Substitutions in an antibody Fv against the tail terminator

Target, the tail terminator: MSVDPADLVSSLAQHLDDLEFGFYRPTGPYPTDLDRPAVTLGKLPQNITSAVAINHYLTDPDVFTVEHNPLHLVQLLFREPGPDPRPVLRSERRAFRLLHTLTSGSWPGGVSPLSVTFSHAAPADPDDDGNWTKAANYHIRLNPGD

Starting design, with heavy and light chains each numbered sequentially: VH: QVQLQESGPGLVKPSETLSLTCTVSGFSVSNYVWHWVRQAPGKGLEWLGVIVAVEPPKYNTPFTSRLTISVDTSKNQFSLKLSSVTAADTAVYYCARKQSSALLHWGQGTLVTVSS VL: EIVLTQSPDFQSVTPKEKVTITCRASQSDGAELHWYQQKPDQSPKLLIKHATELESGIPSRFSGSGSGTDFTLTINSLEAEDAATYYCQQRLTGRLTFGQGTKLEIK

This is the structural model for those sequences.
């Protein structure tokens, strides 16, 4: 049984919190004085500068076992304060060191990845507020169905 | 199924080093965040520290000078060393895994007594 | 550092009664407060996360409420098996702090 993309991104967000990378709250407002990036779904928050947003953008069915082992493509969009891109580069690298793995795992909500692999990233880009963003894309291969 | 099991000597002499190991089954020690918590007899829970395999450990402030937490990926274990122990360090020591923002998986605990 | 103060330290209770335990934080933690149950000679067990979210497998007679600095754990119809020590715990800055505990015993 394939995992709903909405459940996948929620589970990944909670996993990043569990890894001490960032702070994720399923519902309700985020504290404004966090000591680590806010982890959000979809959009970067307006009132917290250091953050990462998670977006699911493609499910690619496994051509050999279509219903059991799909490949999910997700993007992490990092933002860190300026004036230069080094903080956002460090945030991206820290996430890579925590997430990239060829070993299976178990995330909250019953999501069981076989692997989480870095695919590619865009160059760091300044935003209108003088901060820097960087997008990094990951491939998440899930275990066969339940 | 996730299982955490503490092991180590039950008796440690004052001024020596308390050393414990948590053996993890069901999960790779490299993929998650691991905590040590202790409980002195008749007292409450006291957080000692945390380790993420690829990052330096963080320690509760009173223990910064005496506590070392480390990971052995080949044995799927993480460990605690507490130096210069006194009777005040007598406690049940628990290892635990963070999940869903809280400590969801706990070991059964092991009593360590500091006595001559 | 956040200090968590629970009240009461000890309470003798009767089955079927409603029981309320409080936890006060010395500063606001944004509802990152969790509740644990510890039965005699057992490891702590997570009951409630984020002040109000009941953990999977926990009976519905347990509930949590509160925000800011004041939090409450409620057992709406006490069962004999609920005799235990209850701890609140916060996590905001990567550090964990536990309350001193509230021991419930059956009359």
């Amino acid at each position: 049984m394939s995992v709903d993309p909405a459940d996948l991104v929620s589970s990944l967000a909670q996993h990043l919190d569990d890894l001490e990378f960032g702070f994720y709250r399923p519902t309700g407002p985020y504290p404004t004085d966090l000591d680590r990036p806010a982890v959000t779904l979809g959009k970067l928050p307006q009132n917290i500068t250091s953050a990462v947003a998670i977006n699911h953008y493609l499910t690619d069915p496994d051509v050999f076992t279509v219903e059991h082992n799909p490949l999910h493509l997700v993007q992490l969009l990092f933002r860190e304060p300026g004036p230069d891109p080094r903080p956002v580069l460090r945030s991206e690298r820290r996430a890579f060191r925590l997430l990239h793995t060829l070993t299976s795992g178990s995330w909250p909500g019953g999501v069981s990845p076989l692997s989480v692999t870095f695919s590619h990233a865009a160059p760091a880009d300044p935003d209108d507020d003088g901060n820097w963003t960087k997008a990094a894309n990951y491939h998440i291969r899930l275990n066969p169905g339940d | 199924q996730v299982q955490l099991q503490e092991s180590g000597p039950g008796l440690v002499k004052p001024s020596e080093t308390l050393s414990l190991t948590c053996t993890v089954s069901g999960f790779s020690v490299s993929n998650y965040v691991w905590h040590w918590v202790r409980q002195a007899p008749g007292k409450g829970l006291e957080w000692l520290g945390v380790i993420v395999a690829v990052e330096p450990p963080k320690y509760n402030t009173p223990f910064t000078s005496r506590l070392t937490i480390s990971v052995d990926t080949s044995k799927n274990q993480f460990s605690l060393k507490l130096s210069s122990v006194t009777a005040a360090d007598t406690a049940v020591y628990y290892c635990a895994r963070k999940q869903s923002s809280a400590l969801l998986h706990w070991g059964q605990g092991t009593l360590v007594t500091v006595s001559s | 550092e956040i200090v968590l103060t629970q009240s009461p330290d000890f309470q003798s209770v009767t089955p079927k009664e409603k029981v309320t335990i409080t936890c006060r934080a010395s500063q606001s933690d944004g509802a990152e407060l969790h509740w644990y149950q510890q039965k005699p000679d057992q490891s702590p067990k997570l009951l409630i996360k984020h002040a109000t979210e009941l953990e999977s497998g926990i009976p519905s007679r347990f509930s949590g409420s509160g925000s800011g600095t004041d939090f409450t754990l409620t057992i709406n119809s006490l069962e004999a098996e609920d005799a235990a020590t209850y701890y609140c715990q916060q996590r905001l800055t990567g550090r964990l702090t536990f309350g001193q505990g509230t021991k419930l015993e059956i009359k």

All structures and outcomes here are computed predictions, and none has been tested by experiment.

Is heavy K98E/light H50D good or bad for predicted binding?

Result: Very bad. Heavy K98, in CDR-H3, forms salt bridges with target D17 and E20, while light H50 has no steady contact. The candidate cannot be placed reliably on the target. Repulsion between glutamate and that acidic patch is plausible, but the paired substitutions cannot be judged separately.

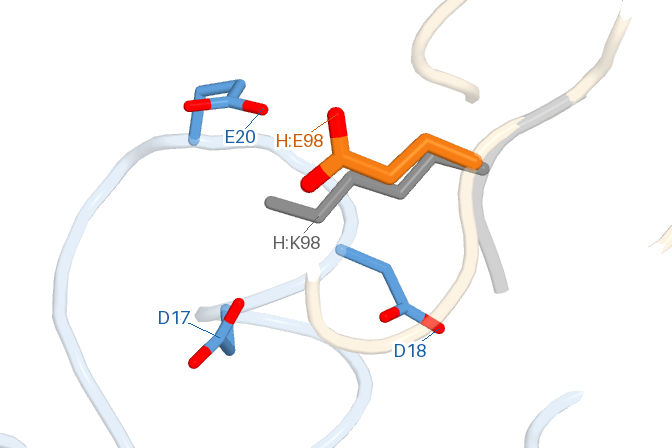
Heavy K98E laid onto the earlier pose, with the old side chain gray, the new one orange and target D17, D18 and E20 blue. These views use one predicted model apiece and draw its polar contacts as dashes; the discussion ignores those that don't recur across predictions.

Suppose heavy E55D is swapped in. Is that an upgrade for predicted binding?

Result: No, more of a wash. The shorter aspartate in CDR-H2 stops packing against target R94 but keeps the salt bridge, suggesting that this packing matters little.

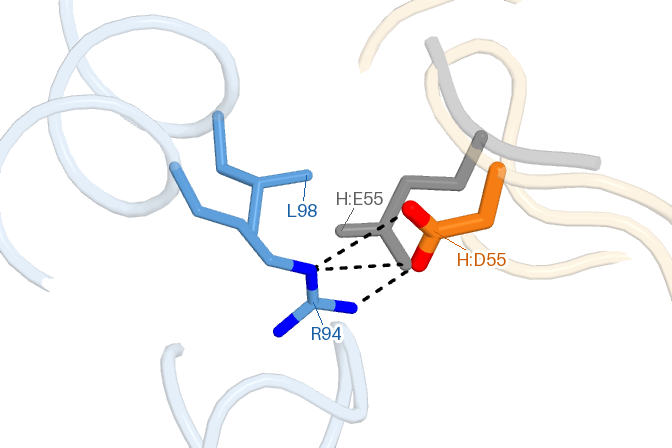
Heavy E55D with target R94 and L98.

Does light R91Y make the binder less sticky in the model?

Result: Yes, less sticky. This CDR-L3 arginine rests against target R36 despite their like charges. Tyrosine removes that repulsion, yet leaves the binding position uncertain, so the contacts do not explain the loss.

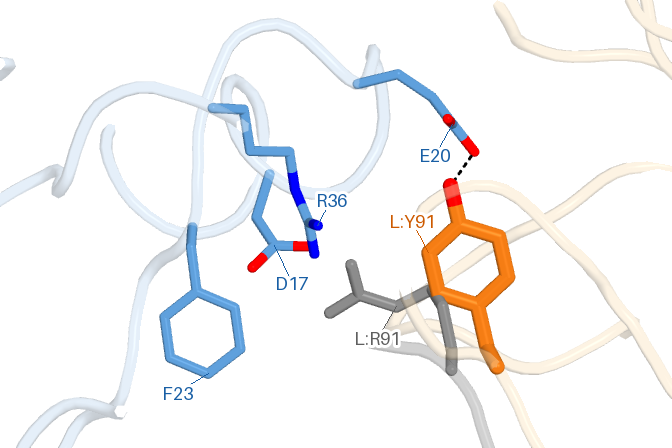
Light R91Y with target D17, E20, F23 and R36.

How would heavy K98E/S101G change the modelled interaction?

Result: It would weaken it greatly. In CDR-H3, the pair removes both the lysine that bridges target D17 and E20 and the serine that hydrogen-bonds to target Q14. No dependable pose emerges, and either substitution could contribute.

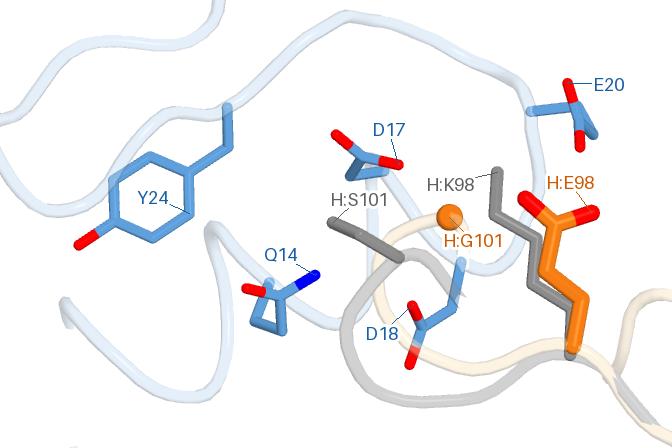
Heavy K98E/S101G laid onto the earlier pose, with target Q14, D17, D18, E20 and Y24.

Good or bad for predicted binding: heavy V54G?

Result: Very bad. This CDR-H2 valine lies against target L98, and its backbone hydrogen-bonds to target R97. With glycine the pose is uncertain, perhaps because the loop loses hydrophobic contact and becomes more flexible.

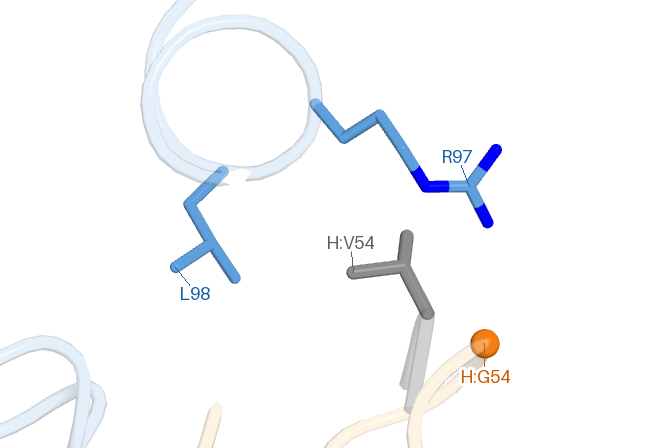
Heavy V54G with target R97 and L98.

Would swapping in heavy V33R be an upgrade for predicted binding?

Result: No, a large downgrade. The CDR-H1 valine sits against target L19 and E20. Arginine might seem a partner for that glutamate, but no reliable complex results, probably because it is too bulky.

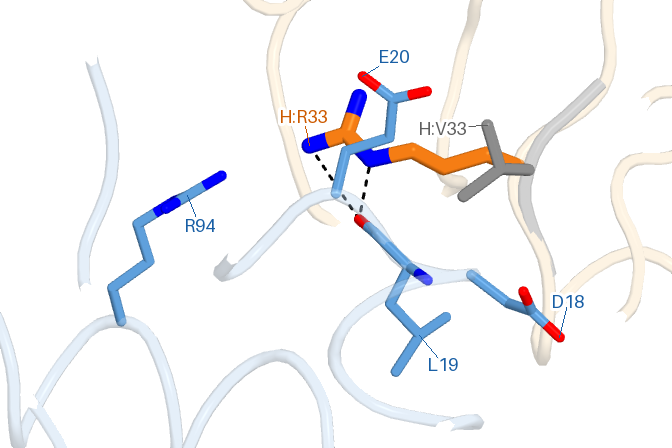
Heavy V33R with target D18, L19, E20 and R94.

With heavy V54L, is the binder expected to become less sticky?

Result: Yes, less sticky. Leucine is hydrophobic like the valine that meets target L98, but the binder's placement becomes doubtful. Since glycine also does worse, the site seems to prefer valine's size and shape.

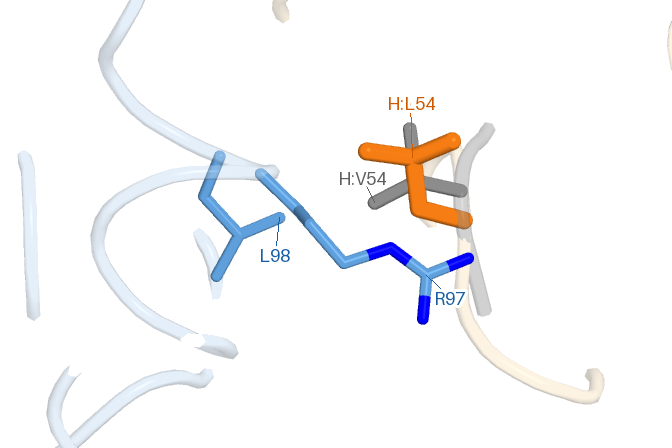
Heavy V54L with target R97 and L98.

How would heavy V52N change the predicted interaction?

Result: It would strengthen it greatly, making this the best design so far. The CDR-H2 valine only grazes target L19, E20 and L98, and asparagine grazes just the two leucines. Elsewhere, light R91 and L92 gain packing against target F23, while heavy K98 loses packing against target E20. The local contacts do not explain the gain; the binder may settle differently.

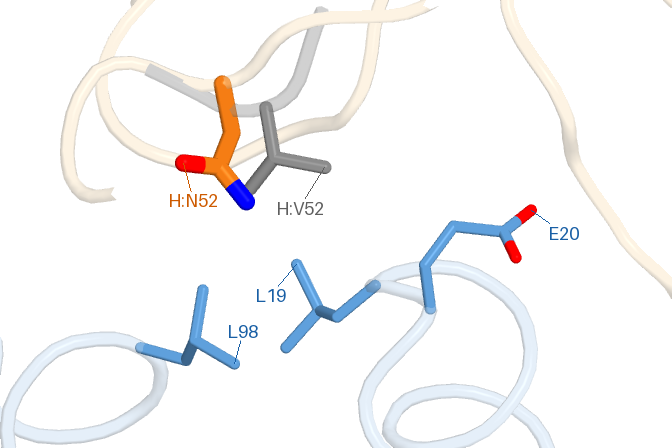
Heavy V52N with target L19, E20 and L98.

With heavy V52N carried forward, is heavy Y32S good or bad for predicted binding?

Result: Bad. The CDR-H1 tyrosine lies against target H15 and hydrogen-bonds to the backbone of target S106. Serine merely brushes target L19 and is probably too short to do either job. Some light-chain contacts with target F23 and D35 also disappear.

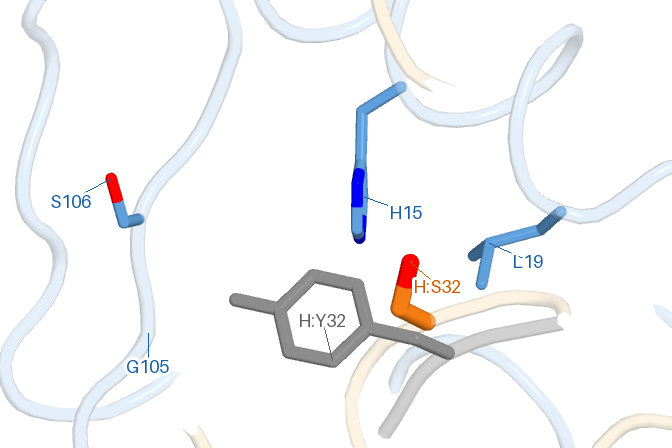
Heavy Y32S with target H15, L19, G105 and S106.

Suppose light D29E is swapped in. Does predicted binding get an upgrade?

Result: No, it stays about the same. The CDR-L1 aspartate hardly reaches target P31, and glutamate makes no lasting contact, so the position appears peripheral.

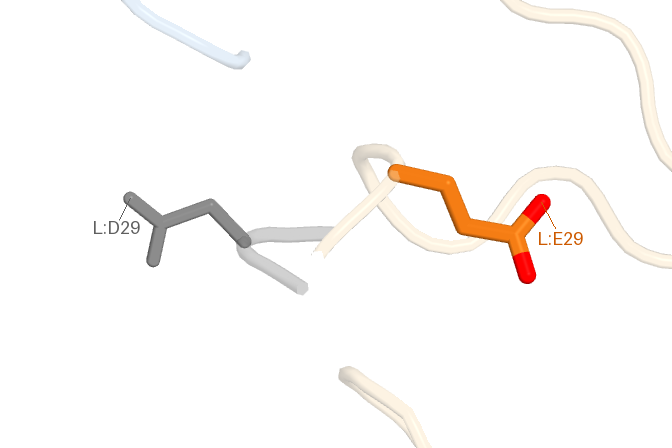
Light D29E, with the old binder laid onto the new pose and no target residue close enough to draw.

Does heavy V33A leave the binder less sticky in the model?

Result: No, it becomes much stickier, and V33A joins V52N in the best design so far. Alanine keeps the packing against target L19 and gives up that against target E20. Heavy V50 now meets that glutamate, and heavy N52 rests against target L98. Given arginine's poor showing, a small side chain here probably lets the neighboring loop approach more closely.

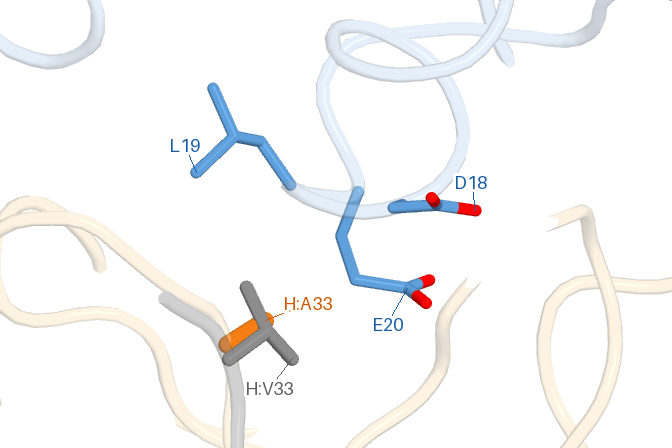
Heavy V33A with target D18, L19 and E20.

How would heavy N52L/light L92I change the modelled interaction?

Result: It would weaken it. Heavy N52 by now hydrogen-bonds to the backbone of target L19. Leucine contacts target L19, E20 and L98 but lacks that bond. Light I92 keeps the old contacts with target F23, P31 and R36, so the lost bond is the likelier cause, though neither substitution is tested alone.

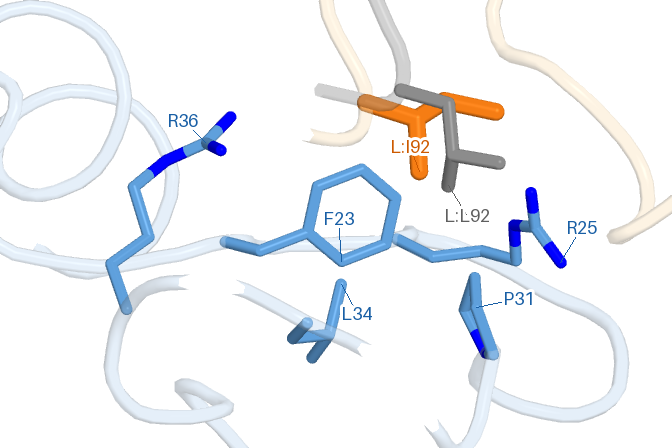
Light L92I with target F23, R25, P31, L34 and R36.

Good or bad for predicted binding: light E32N?

Result: Neither. The CDR-L1 glutamate lies against target F23 and forms a salt bridge with target R25, whereas asparagine holds no steady contact. Several hydrogen bonds elsewhere also go, but new contacts, including a salt bridge from heavy K58 to target D35, may compensate.

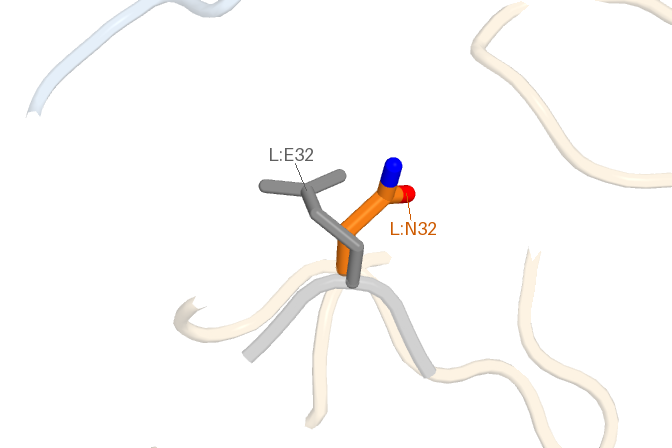
Light E32N, with the old binder laid onto the new pose and no target residue near enough to show.

Suppose heavy K98E is made on its own. Is that an upgrade for predicted binding?

Result: No, a large downgrade. Lysine bridges target D17 and E20 and lies against target D18. Glutamate yields no trustworthy pose, probably because these acids repel it. This substitution could by itself account for both earlier losses that include it.

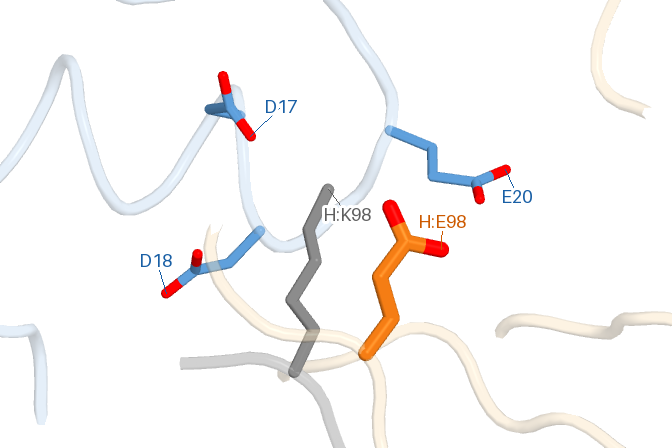
Heavy K98E with target D17, D18 and E20.

Is the binder predicted to be less sticky with heavy E55I?

Result: No, about equally sticky. Isoleucine gives up the salt bridge to target R94 and nestles among target E20, F21, R94 and L98. Broader packing may offset the lost charge pair, though contacts shift elsewhere too.

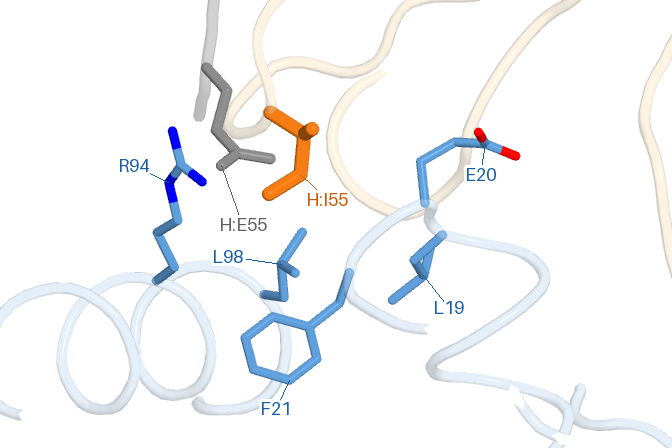
Heavy E55I with target L19, E20, F21, R94 and L98.

How would heavy V50K change the predicted interaction?

Result: It likely wouldn't change it, and valine stays. Lysine keeps this CDR-H2 position's contact with target E20 and adds a salt bridge, while heavy H35 gains a hydrogen bond to the same glutamate. The cost of burying a charge may cancel these gains.

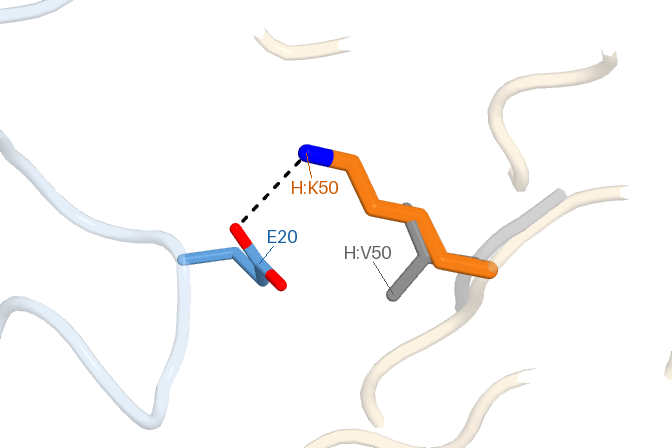
Heavy V50K with target E20.

Is heavy Q99D/light G94I good or bad for predicted binding?

Result: Good, and both substitutions are kept. In CDR-L3, isoleucine retains glycine's backbone hydrogen bond to target D35 and adds packing against target D35 and R36. Heavy Q99 only skims target D18 and P108, and aspartate puts a like charge near the former. The new packing is the more plausible source of the gain, but no candidate isolates it.

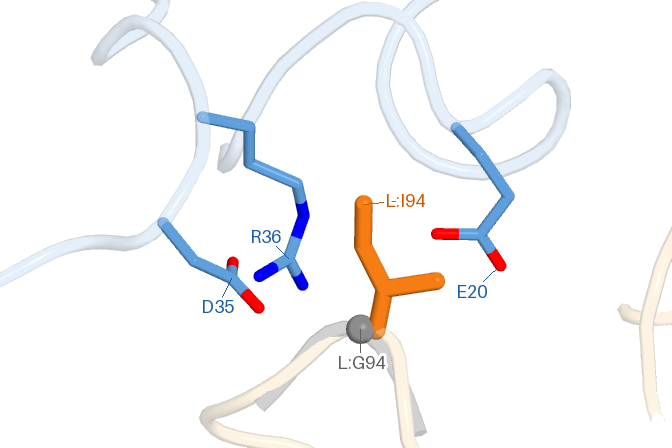
Light G94I with target E20, D35 and R36.

The best design overall carries heavy V33A/V52N/Q99D and light G94I. It is predicted to bind far better than the start, with a confidently modelled interface.

Its sequence: VH: QVQLQESGPGLVKPSETLSLTCTVSGFSVSNYAWHWVRQAPGKGLEWLGVINAVEPPKYNTPFTSRLTISVDTSKNQFSLKLSSVTAADTAVYYCARKDSSALLHWGQGTLVTVSS VL: EIVLTQSPDFQSVTPKEKVTITCRASQSDGAELHWYQQKPDQSPKLLIKHATELESGIPSRFSGSGSGTDFTLTINSLEAEDAATYYCQQRLTIRLTFGQGTKLEIK

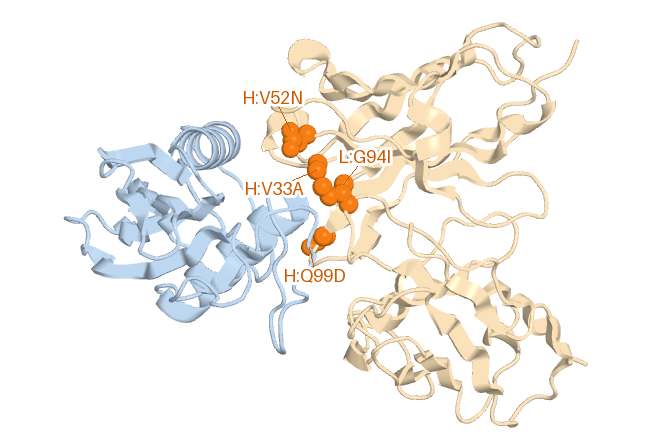
The whole final complex, with the target pale blue, the binder pale orange and side chains that differ from the start as orange spheres.

The predictions favor a positive charge at heavy 98, facing target D17 and E20, with heavy S100 and S101 hydrogen-bonding to target D18 through their backbones. Around target L19 and L98 they favor a close fit: a small alanine at heavy 33, a hydrogen-bonding asparagine at heavy 52 and a compact valine at heavy 54. Tyrosine is preferred at heavy 32, where it reaches target S106.

On the light chain, the favored design sets R91 and L92 against target F23 and I94 against target D35 and R36, although that isoleucine is tested only alongside heavy D99. Light R91 also forms a salt bridge with target D17 in this design. Heavy 50 and 55 and light 29 and 32 tolerate the substitutions tried. The predictions argue against an acid at heavy 98, arginine at heavy 33, glycine or leucine at heavy 54, serine at heavy 32 and tyrosine at light 91.